# Shaping a minibinder for a yippee-like protein

The target is a yippee-like protein from a bony vertebrate, and the sequence used here may represent a single domain. The binding site is made mostly of strands and loops. One stretch offers backbone for hydrogen bonding, while its neighbor displays valine and leucine side chains with charged residues around them.

Target sequence: MCVAGVLLTAHLLPPRQALGSLCSPWAAPRVGPLPLAPAMVRISKPKTFQAYLDDCHRRYSCAHCRAHLANHDDLISKSFQGSQGRAYLFNSVVNVGCGPAEERVLLTGLHAVADIHCENCKTTLGWKYEQAFESSQKYKEGKYIIELNHMIKDNGWD

Starting binder: GSEEEEARIMELMKKNPKFFKRFRKKMRKKYGIKPDDYYFSRKEERKFLKAFEKEFKKWKKKNQ

The two are predicted to dock like this:
Amino acid sequence: MCVAGVLLTAHLLPPRQALGSLCSPWAAPRVGPLPLAPAMVRISKPKTFQAYLDDCHRRYSCAHCRAHLANHDDLISKSFQGSQGRAYLFNSVVNVGCGPAEERVLLTGLHAVADIHCENCKTTLGWKYEQAFESSQKYKEGKYIIELNHMIKDNGWD
Amino acid sequence: GSEEEEARIMELMKKNPKFFKRFRKKMRKKYGIKPDDYYFSRKEERKFLKAFEKEFKKWKKKNQ
Repeated sequence: MCVAGVLLTAHLLPPRQALGSLCSPWAAPRVGPLPLAPAMVRISKPKTFQAYLDDCHRRYSCAHCRAHLANHDDLISKSFQGSQGRAYLFNSVVNVGCGPAEERVLLTGLHAVADIHCENCKTTLGWKYEQAFESSQKYKEGKYIIELNHMIKDNGWD
Repeated sequence: GSEEEEARIMELMKKNPKFFKRFRKKMRKKYGIKPDDYYFSRKEERKFLKAFEKEFKKWKKKNQ
């Protein structure tokens, strides 16, 4: 049984979607695990996380669950420090969830930041800069920090 | 410290931006911190906030 990947995530479904062209009116009773045709079973490639960086030659992945996190080409700076060691600033990341933004005092001033976690395994990764209160720090807004202890280099590093 | 106490200290930082900037420069020099930024743990943040308040009270007393 094929499922439209992330399309099952929370988003609004308008009533006229009329998706029933391929679905039975009693989807709940018939979508149970029972209907396995012996010779007709299709096994799709299992997904372990939402987004894949398969075209990326230098990839960072979650050290705990191997979910893809970032392309080295999105690395902005290696000159950051978290409580558990060195951290890298990225322009963008994948498979990362954000907690609520909170005001925090940093050595560069007040910021609004959100803790970030791996969306696949929920391990803490670092933080996202939501707002910088000093103008010299505005370049960090919308950018992601991942601590090195939480990632591995697992593709294309040679 | 309590969330109320930490919020009060952060308001002092907002109201005294020149002093806050000098304090951060002093802390970076004192501890040899060179990264573009240093993200505190909650425990470290509480210590930083209390150190700021202590230095601010001393500075304010000296300047009346």

The 64-residue binder has three helices, with a short strand between the second and third. All structures and binding outcomes here are computational predictions, with no assay behind them. Each design makes one replacement in the reference, meaning the best design so far, which is initially the starting binder.

## The helices around target V105

The first design makes the replacement M13→Y in helix 1 of the binder, where the methionine rests against target V105. The result is probably a much worse binder. The tyrosine leaves V105 for target L110, touching it and hydrogen bonding to its backbone. A rigid ring seems a poor substitute for a flexible chain that can mold itself to the valine, and the starting binder remains the reference.

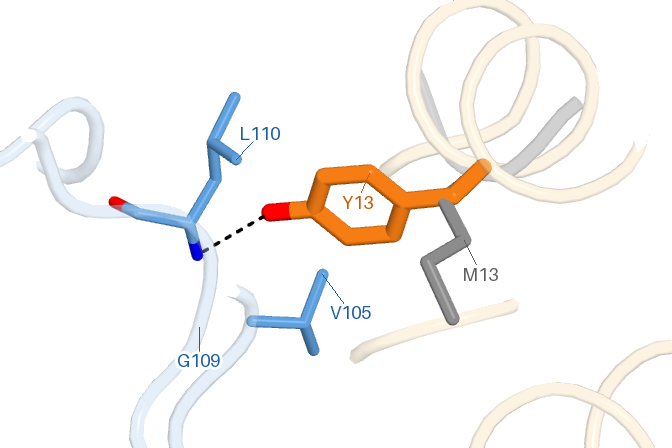
M13→Y near target V105, G109 and L110, with the old side chain in gray, the new one in orange and target residues in blue. Only one of the repeated predictions is pictured each time, with dashes for its possible hydrogen bonds; a bond that most other predictions lack is treated as absent in the text.

In the same helix, binder M10 only grazes target E103, V105 and L110. Following M10→D, the binder is predicted to bind more weakly. The aspartate sits close to E103, pairing like charges, and binder F20 and F40 both lose touch with V105. Repulsion beside a hydrophobic patch is a plausible cause, and M10 stays.

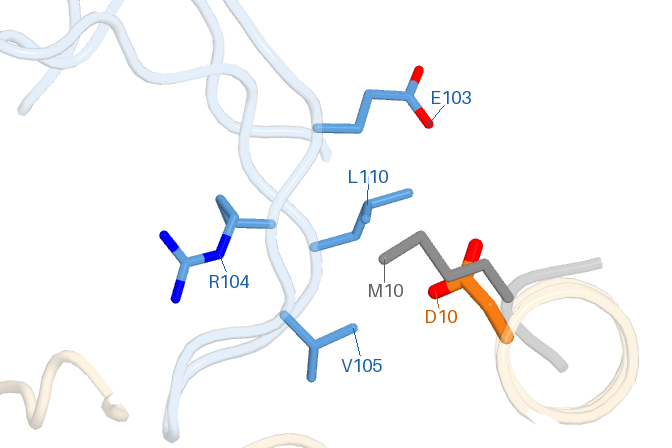
M10→D beside target E103, R104, V105 and L110.

F20→Y adds a hydroxyl to a ring in binder helix 2 that lies against target V105 and G109. Predicted binding after this replacement is weaker. The tyrosine keeps G109 but trades V105 for L110, while binder F40 loses target L106. Accommodating the polar tip may shift the ring off the valine, so the design is set aside.

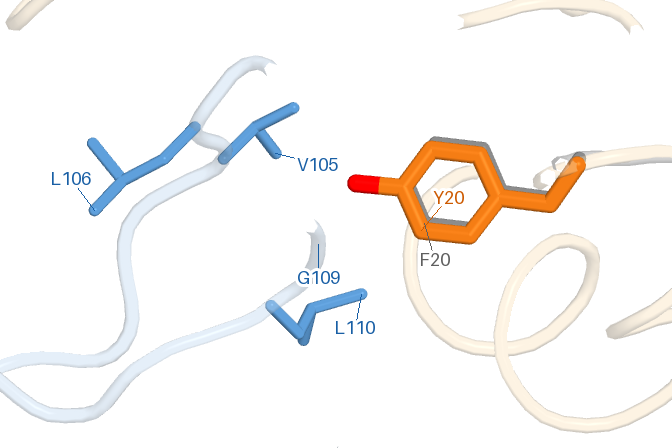
F20→Y with target V105, L106, G109 and L110.

In helix 3, binder E45 touches target R104 and V105, forming a salt bridge with the arginine and a hydrogen bond to the valine's backbone. Given E45→W, the design is expected to fall far short of the reference. Tryptophan still touches V105 but makes neither polar interaction. Hydrophobic bulk apparently cannot replace a well-placed carboxylate, and E45 is retained.

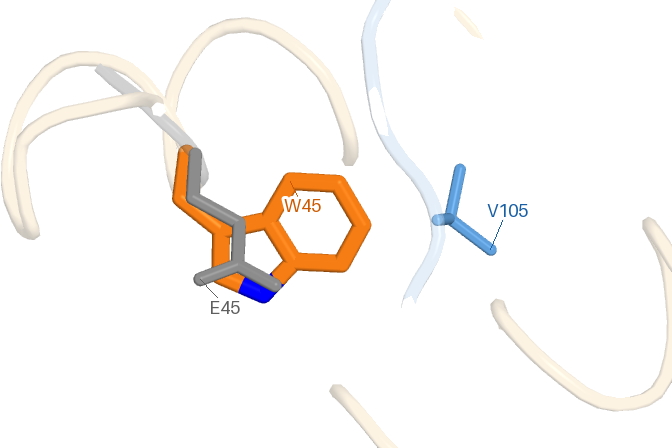
E45→W beside target V105, with the old binder superimposed on the new pose.

Back in helix 2, F20→L puts a branched aliphatic chain in place of the ring that covers target V105 and G109. The modelled binding is far looser. The binder cannot be placed on the target with confidence, so there are no new contacts to interpret. Together with the tyrosine result, this suggests that the position needs both the shape and the nonpolar character of phenylalanine, which stays.

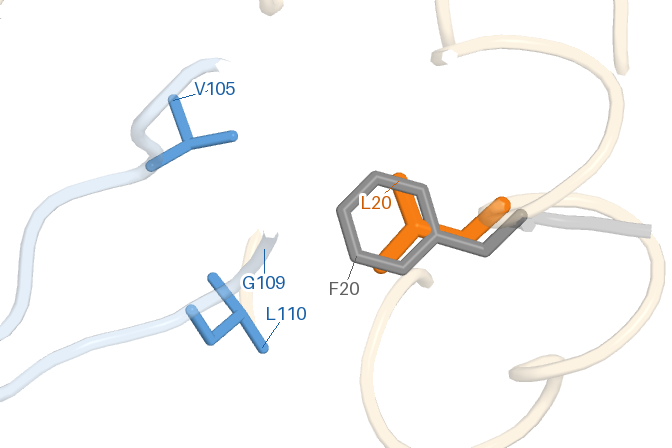
F20→L shown with target V105, G109 and L110.

## The binder's strand, its loop and helix 3

F40→W enlarges a residue in the loop after the binder's strand. The phenylalanine touches target V105, L106 and L107, and makes a backbone hydrogen bond with R104. This is probably a neutral change. Tryptophan covers the same hydrophobic run, with a hydrogen bond to the V105 backbone in place of the one to R104. Either ring seems to fit, and the reference keeps F40.

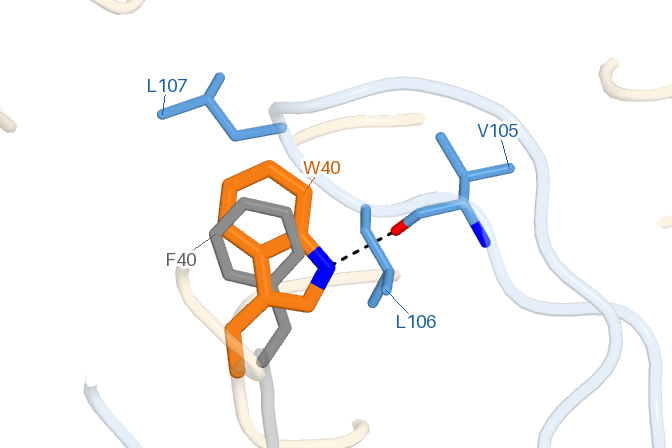
F40→W against target V105, L106 and L107.

Binder L49, in helix 3, leans on target V105. Following L49→V, the binder is predicted to hold about as strongly as before. The shorter valine hardly reaches V105, which suggests that this contact contributes little. The reference is unchanged.

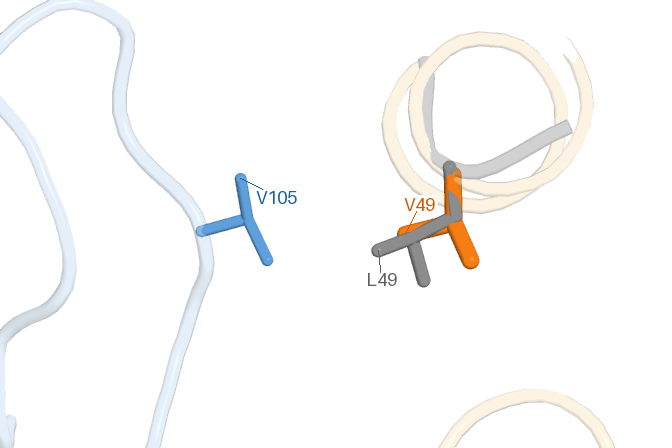
L49→V near target V105.

Y39→K alters the binder's strand itself. The tyrosine pairs its backbone with target Q81 and S83, hydrogen bonds to R104 and D115, and touches R104, L106, V113 and W127. Computed binding after the replacement is stronger, and this design becomes the reference.

Lysine keeps the Q81 pairing and the contacts with L106 and W127, and forms a salt bridge with D115. Elsewhere, binder Y38 gains a backbone hydrogen bond with target L107, while binder R24 lets go of that leucine. A long carbon chain ending in a positive charge may suit this mixed hydrophobic and acidic surface, even with the like charge of R104 nearby.

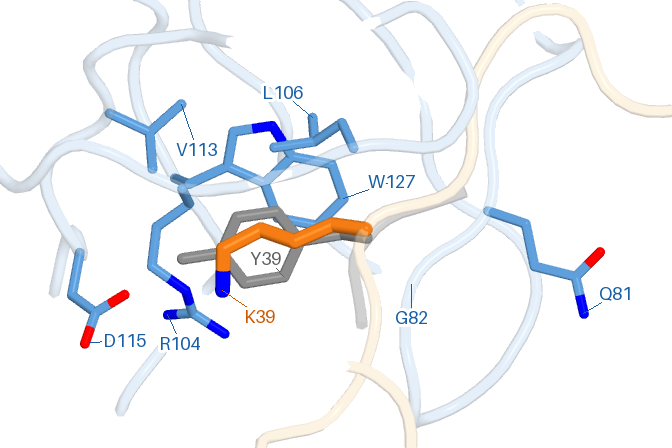
Y39→K among target Q81, G82, R104, L106, V113, D115 and W127.

## Around the target's L106–L110 loop

In helix 2, binder R24 lies over target T108 and G109 and forms a salt bridge with E134. With R24→A, the design is expected to fall short of the reference, which now carries K39. Alanine loses those interactions and merely brushes L107. The arginine's reach and charge probably both help, though this replacement cannot separate them. R24 stays.

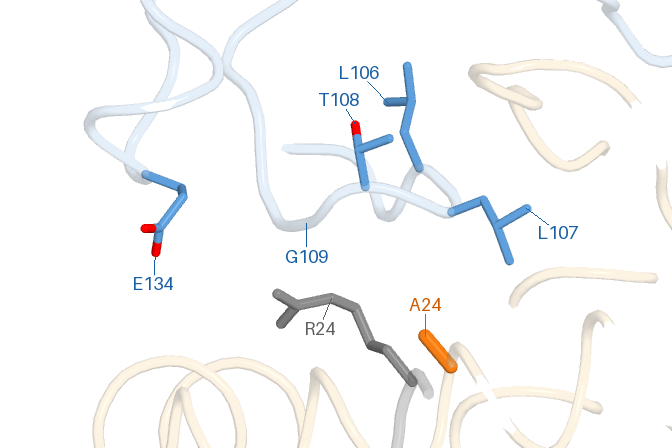
R24→A with target L106, L107, T108, G109 and E134.

D37→S shortens a well-connected residue in the binder's strand. The aspartate touches target F80, L106 and T108, pairs its backbone with Q81, hydrogen bonds to T108 and Y129, and forms a salt bridge with K140. The new design is predicted to bind far more loosely and is dropped. Serine retains F80, Q81 and Y129 but loses L106, T108 and K140. A small, neutral hydroxyl apparently cannot sustain the network that the carboxylate holds together.

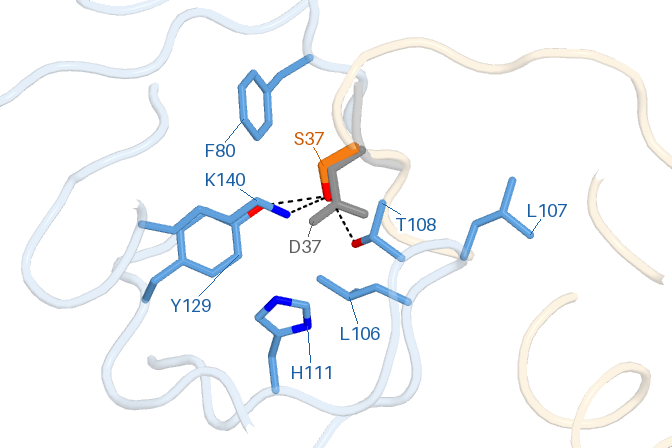
D37→S among target F80, L106, L107, T108, H111, Y129 and K140.

M13→K returns to helix 1, where the binder's methionine touches both V105 and L110 of the target in the current reference. This probably makes a much worse binder. No reliable bound arrangement emerges, so any explanation is tentative. Lysine is flexible like methionine, but would bring a charge to a nonpolar patch. Considering tyrosine too, the position appears to need a chain that is both pliable and hydrophobic, and M13 is kept.

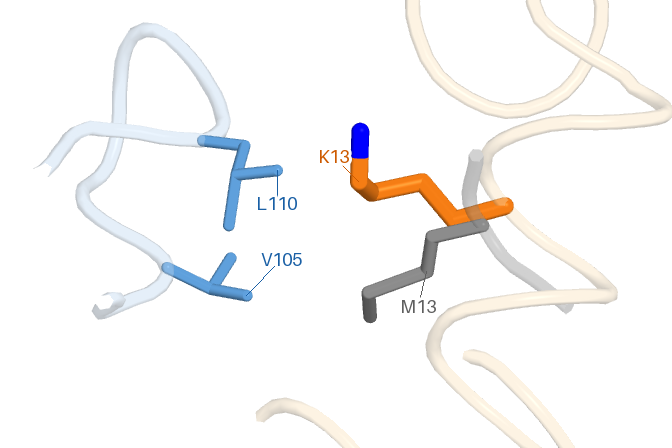
M13→K shown with target V105 and L110.

## The target's S79–Q81 edge

D37→Y puts a large ring in place of the binder aspartate that sits by target F80 and Q81 and links T108, Y129 and K140. Following this replacement, modelled binding is far weaker. Tyrosine touches S79 and F80 and keeps the Q81 backbone pairing, but the links to T108, Y129 and K140 vanish. Binder P35 and D36 also lose contacts along this edge. Both serine and tyrosine give up T108 and K140, which points to the carboxylate as the key feature. D37 remains.

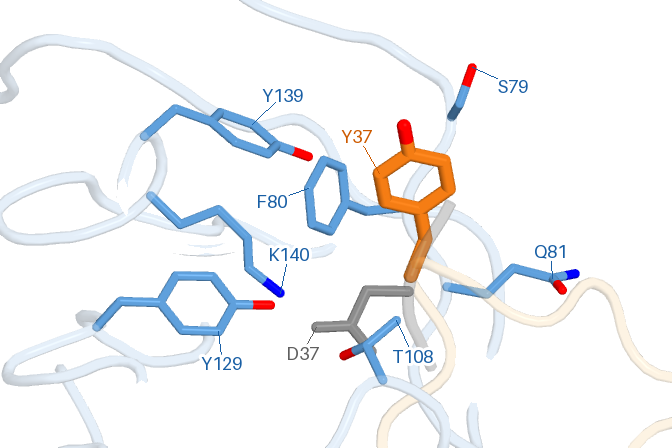
D37→Y with target S79, F80, Q81, T108, Y129, Y139 and K140.

Binder P35 sits in the loop leading into the strand, against target F80 and Q81. Predicted binding after P35→A is far stronger, making this design, with both A35 and K39, the new reference.

Alanine touches the same target residues, so its own contacts do not explain the gain. Nearby, binder Y38 picks up target G82, and binder R24 recovers its hydrogen bond to the L107 backbone. Removing proline's ring frees the backbone, which may let the loop and strand settle more comfortably against the target.

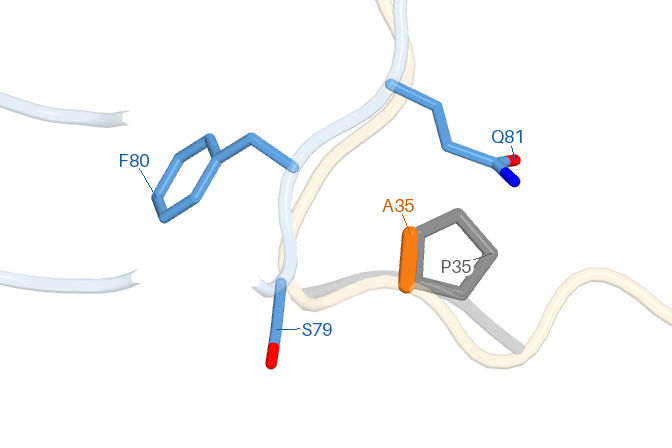
P35→A beside target S79, F80 and Q81.

## The outer parts of helices 3 and 1

In this reference, binder L49 makes only faint contact with target V105. Given L49→M, the design is expected to roughly equal the reference. Methionine reaches V105 more fully, while binder D37 loses a hydrogen bond to the target's L107 backbone. Since valine also made little difference, position 49 looks tolerant of nonpolar chains of different lengths. L49 is left in place.

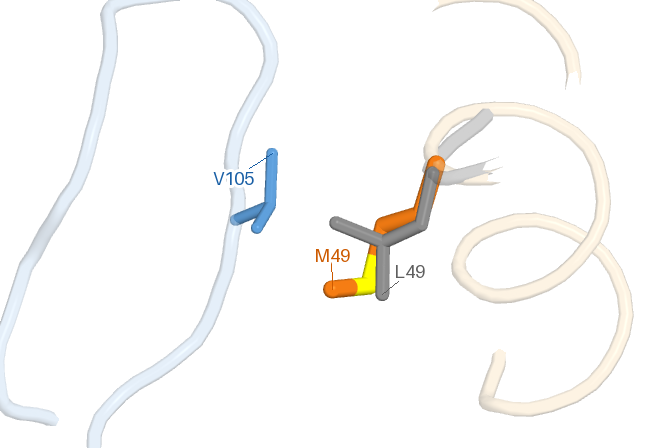
L49→M near target V105.

Next door, K50→R swaps one positive side chain for another at a binder position with no lasting target contact. The design is predicted to bind much like the reference. Arginine finds no stable partner either, which probably explains the indifference, and the replacement is not carried forward.

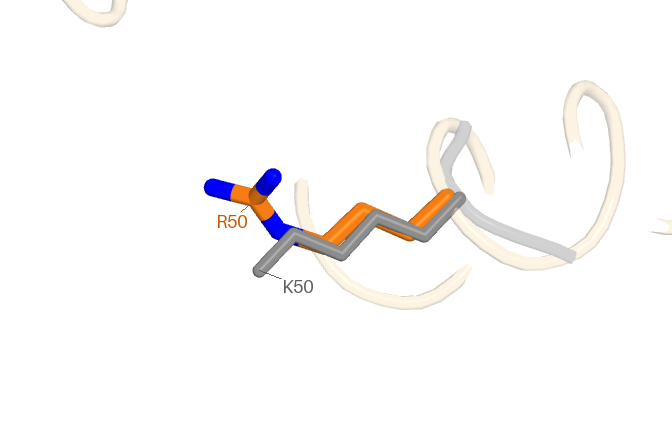
K50→R, with no target residue close enough to draw.

K14→S trims a residue in binder helix 1 that forms a salt bridge with target E103 and touches L110 and F133. This is probably a neutral change. Serine makes no persistent contact, and binder M10 and M13 lose L110, while binder F20 and R24 make new contacts around target T108. These gains may offset the losses, or the salt bridge may simply be worth little. The reference keeps K14.

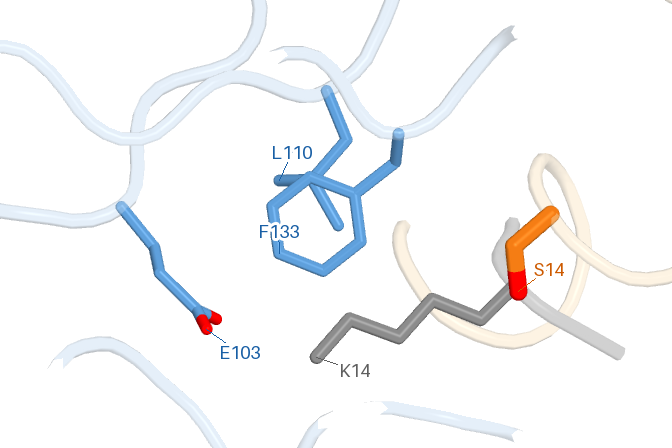
K14→S with target E103, L110 and F133.

## What this target wants from a binder

The best design overall combines Y39→K and P35→A. It is predicted to bind far better than the starting binder, with a confidently modelled interface.

Final binder: GSEEEEARIMELMKKNPKFFKRFRKKMRKKYGIKADDYKFSRKEERKFLKAFEKEFKKWKKKNQ

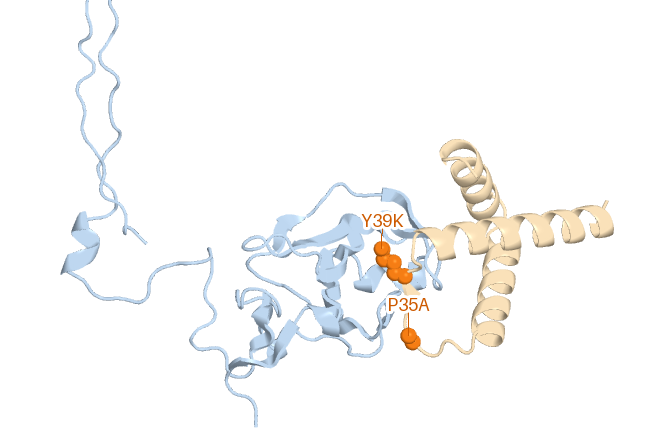
The final complex, with the target in pale blue, the binder in pale orange and the side chains that differ from the start as orange spheres.

The predictions favor a binder that pairs its backbone with target S79 and Q81 and surrounds V105 through L110 with well-fitted nonpolar groups. That means flexible methionine at binder position 13, phenylalanine at 20, and either phenylalanine or tryptophan at 40.

Around that core, they favor aspartate at binder position 37 for target T108, Y129 and K140, glutamate at 45 for R104 and the V105 backbone, and arginine at 24 for E134. Alanine is preferred to proline at 35. Lysine is preferred to tyrosine at 39, where it lies against target L106 and W127, although its D115 salt bridge does not appear in the final model.

Binder positions 14, 49 and 50 tolerate the replacements tried. The changes to avoid, by these predictions, are a negative charge at 10 beside target E103, a charge or rigid ring at 13, tyrosine or leucine at 20, and removal of the charged anchors at 24, 37 and 45.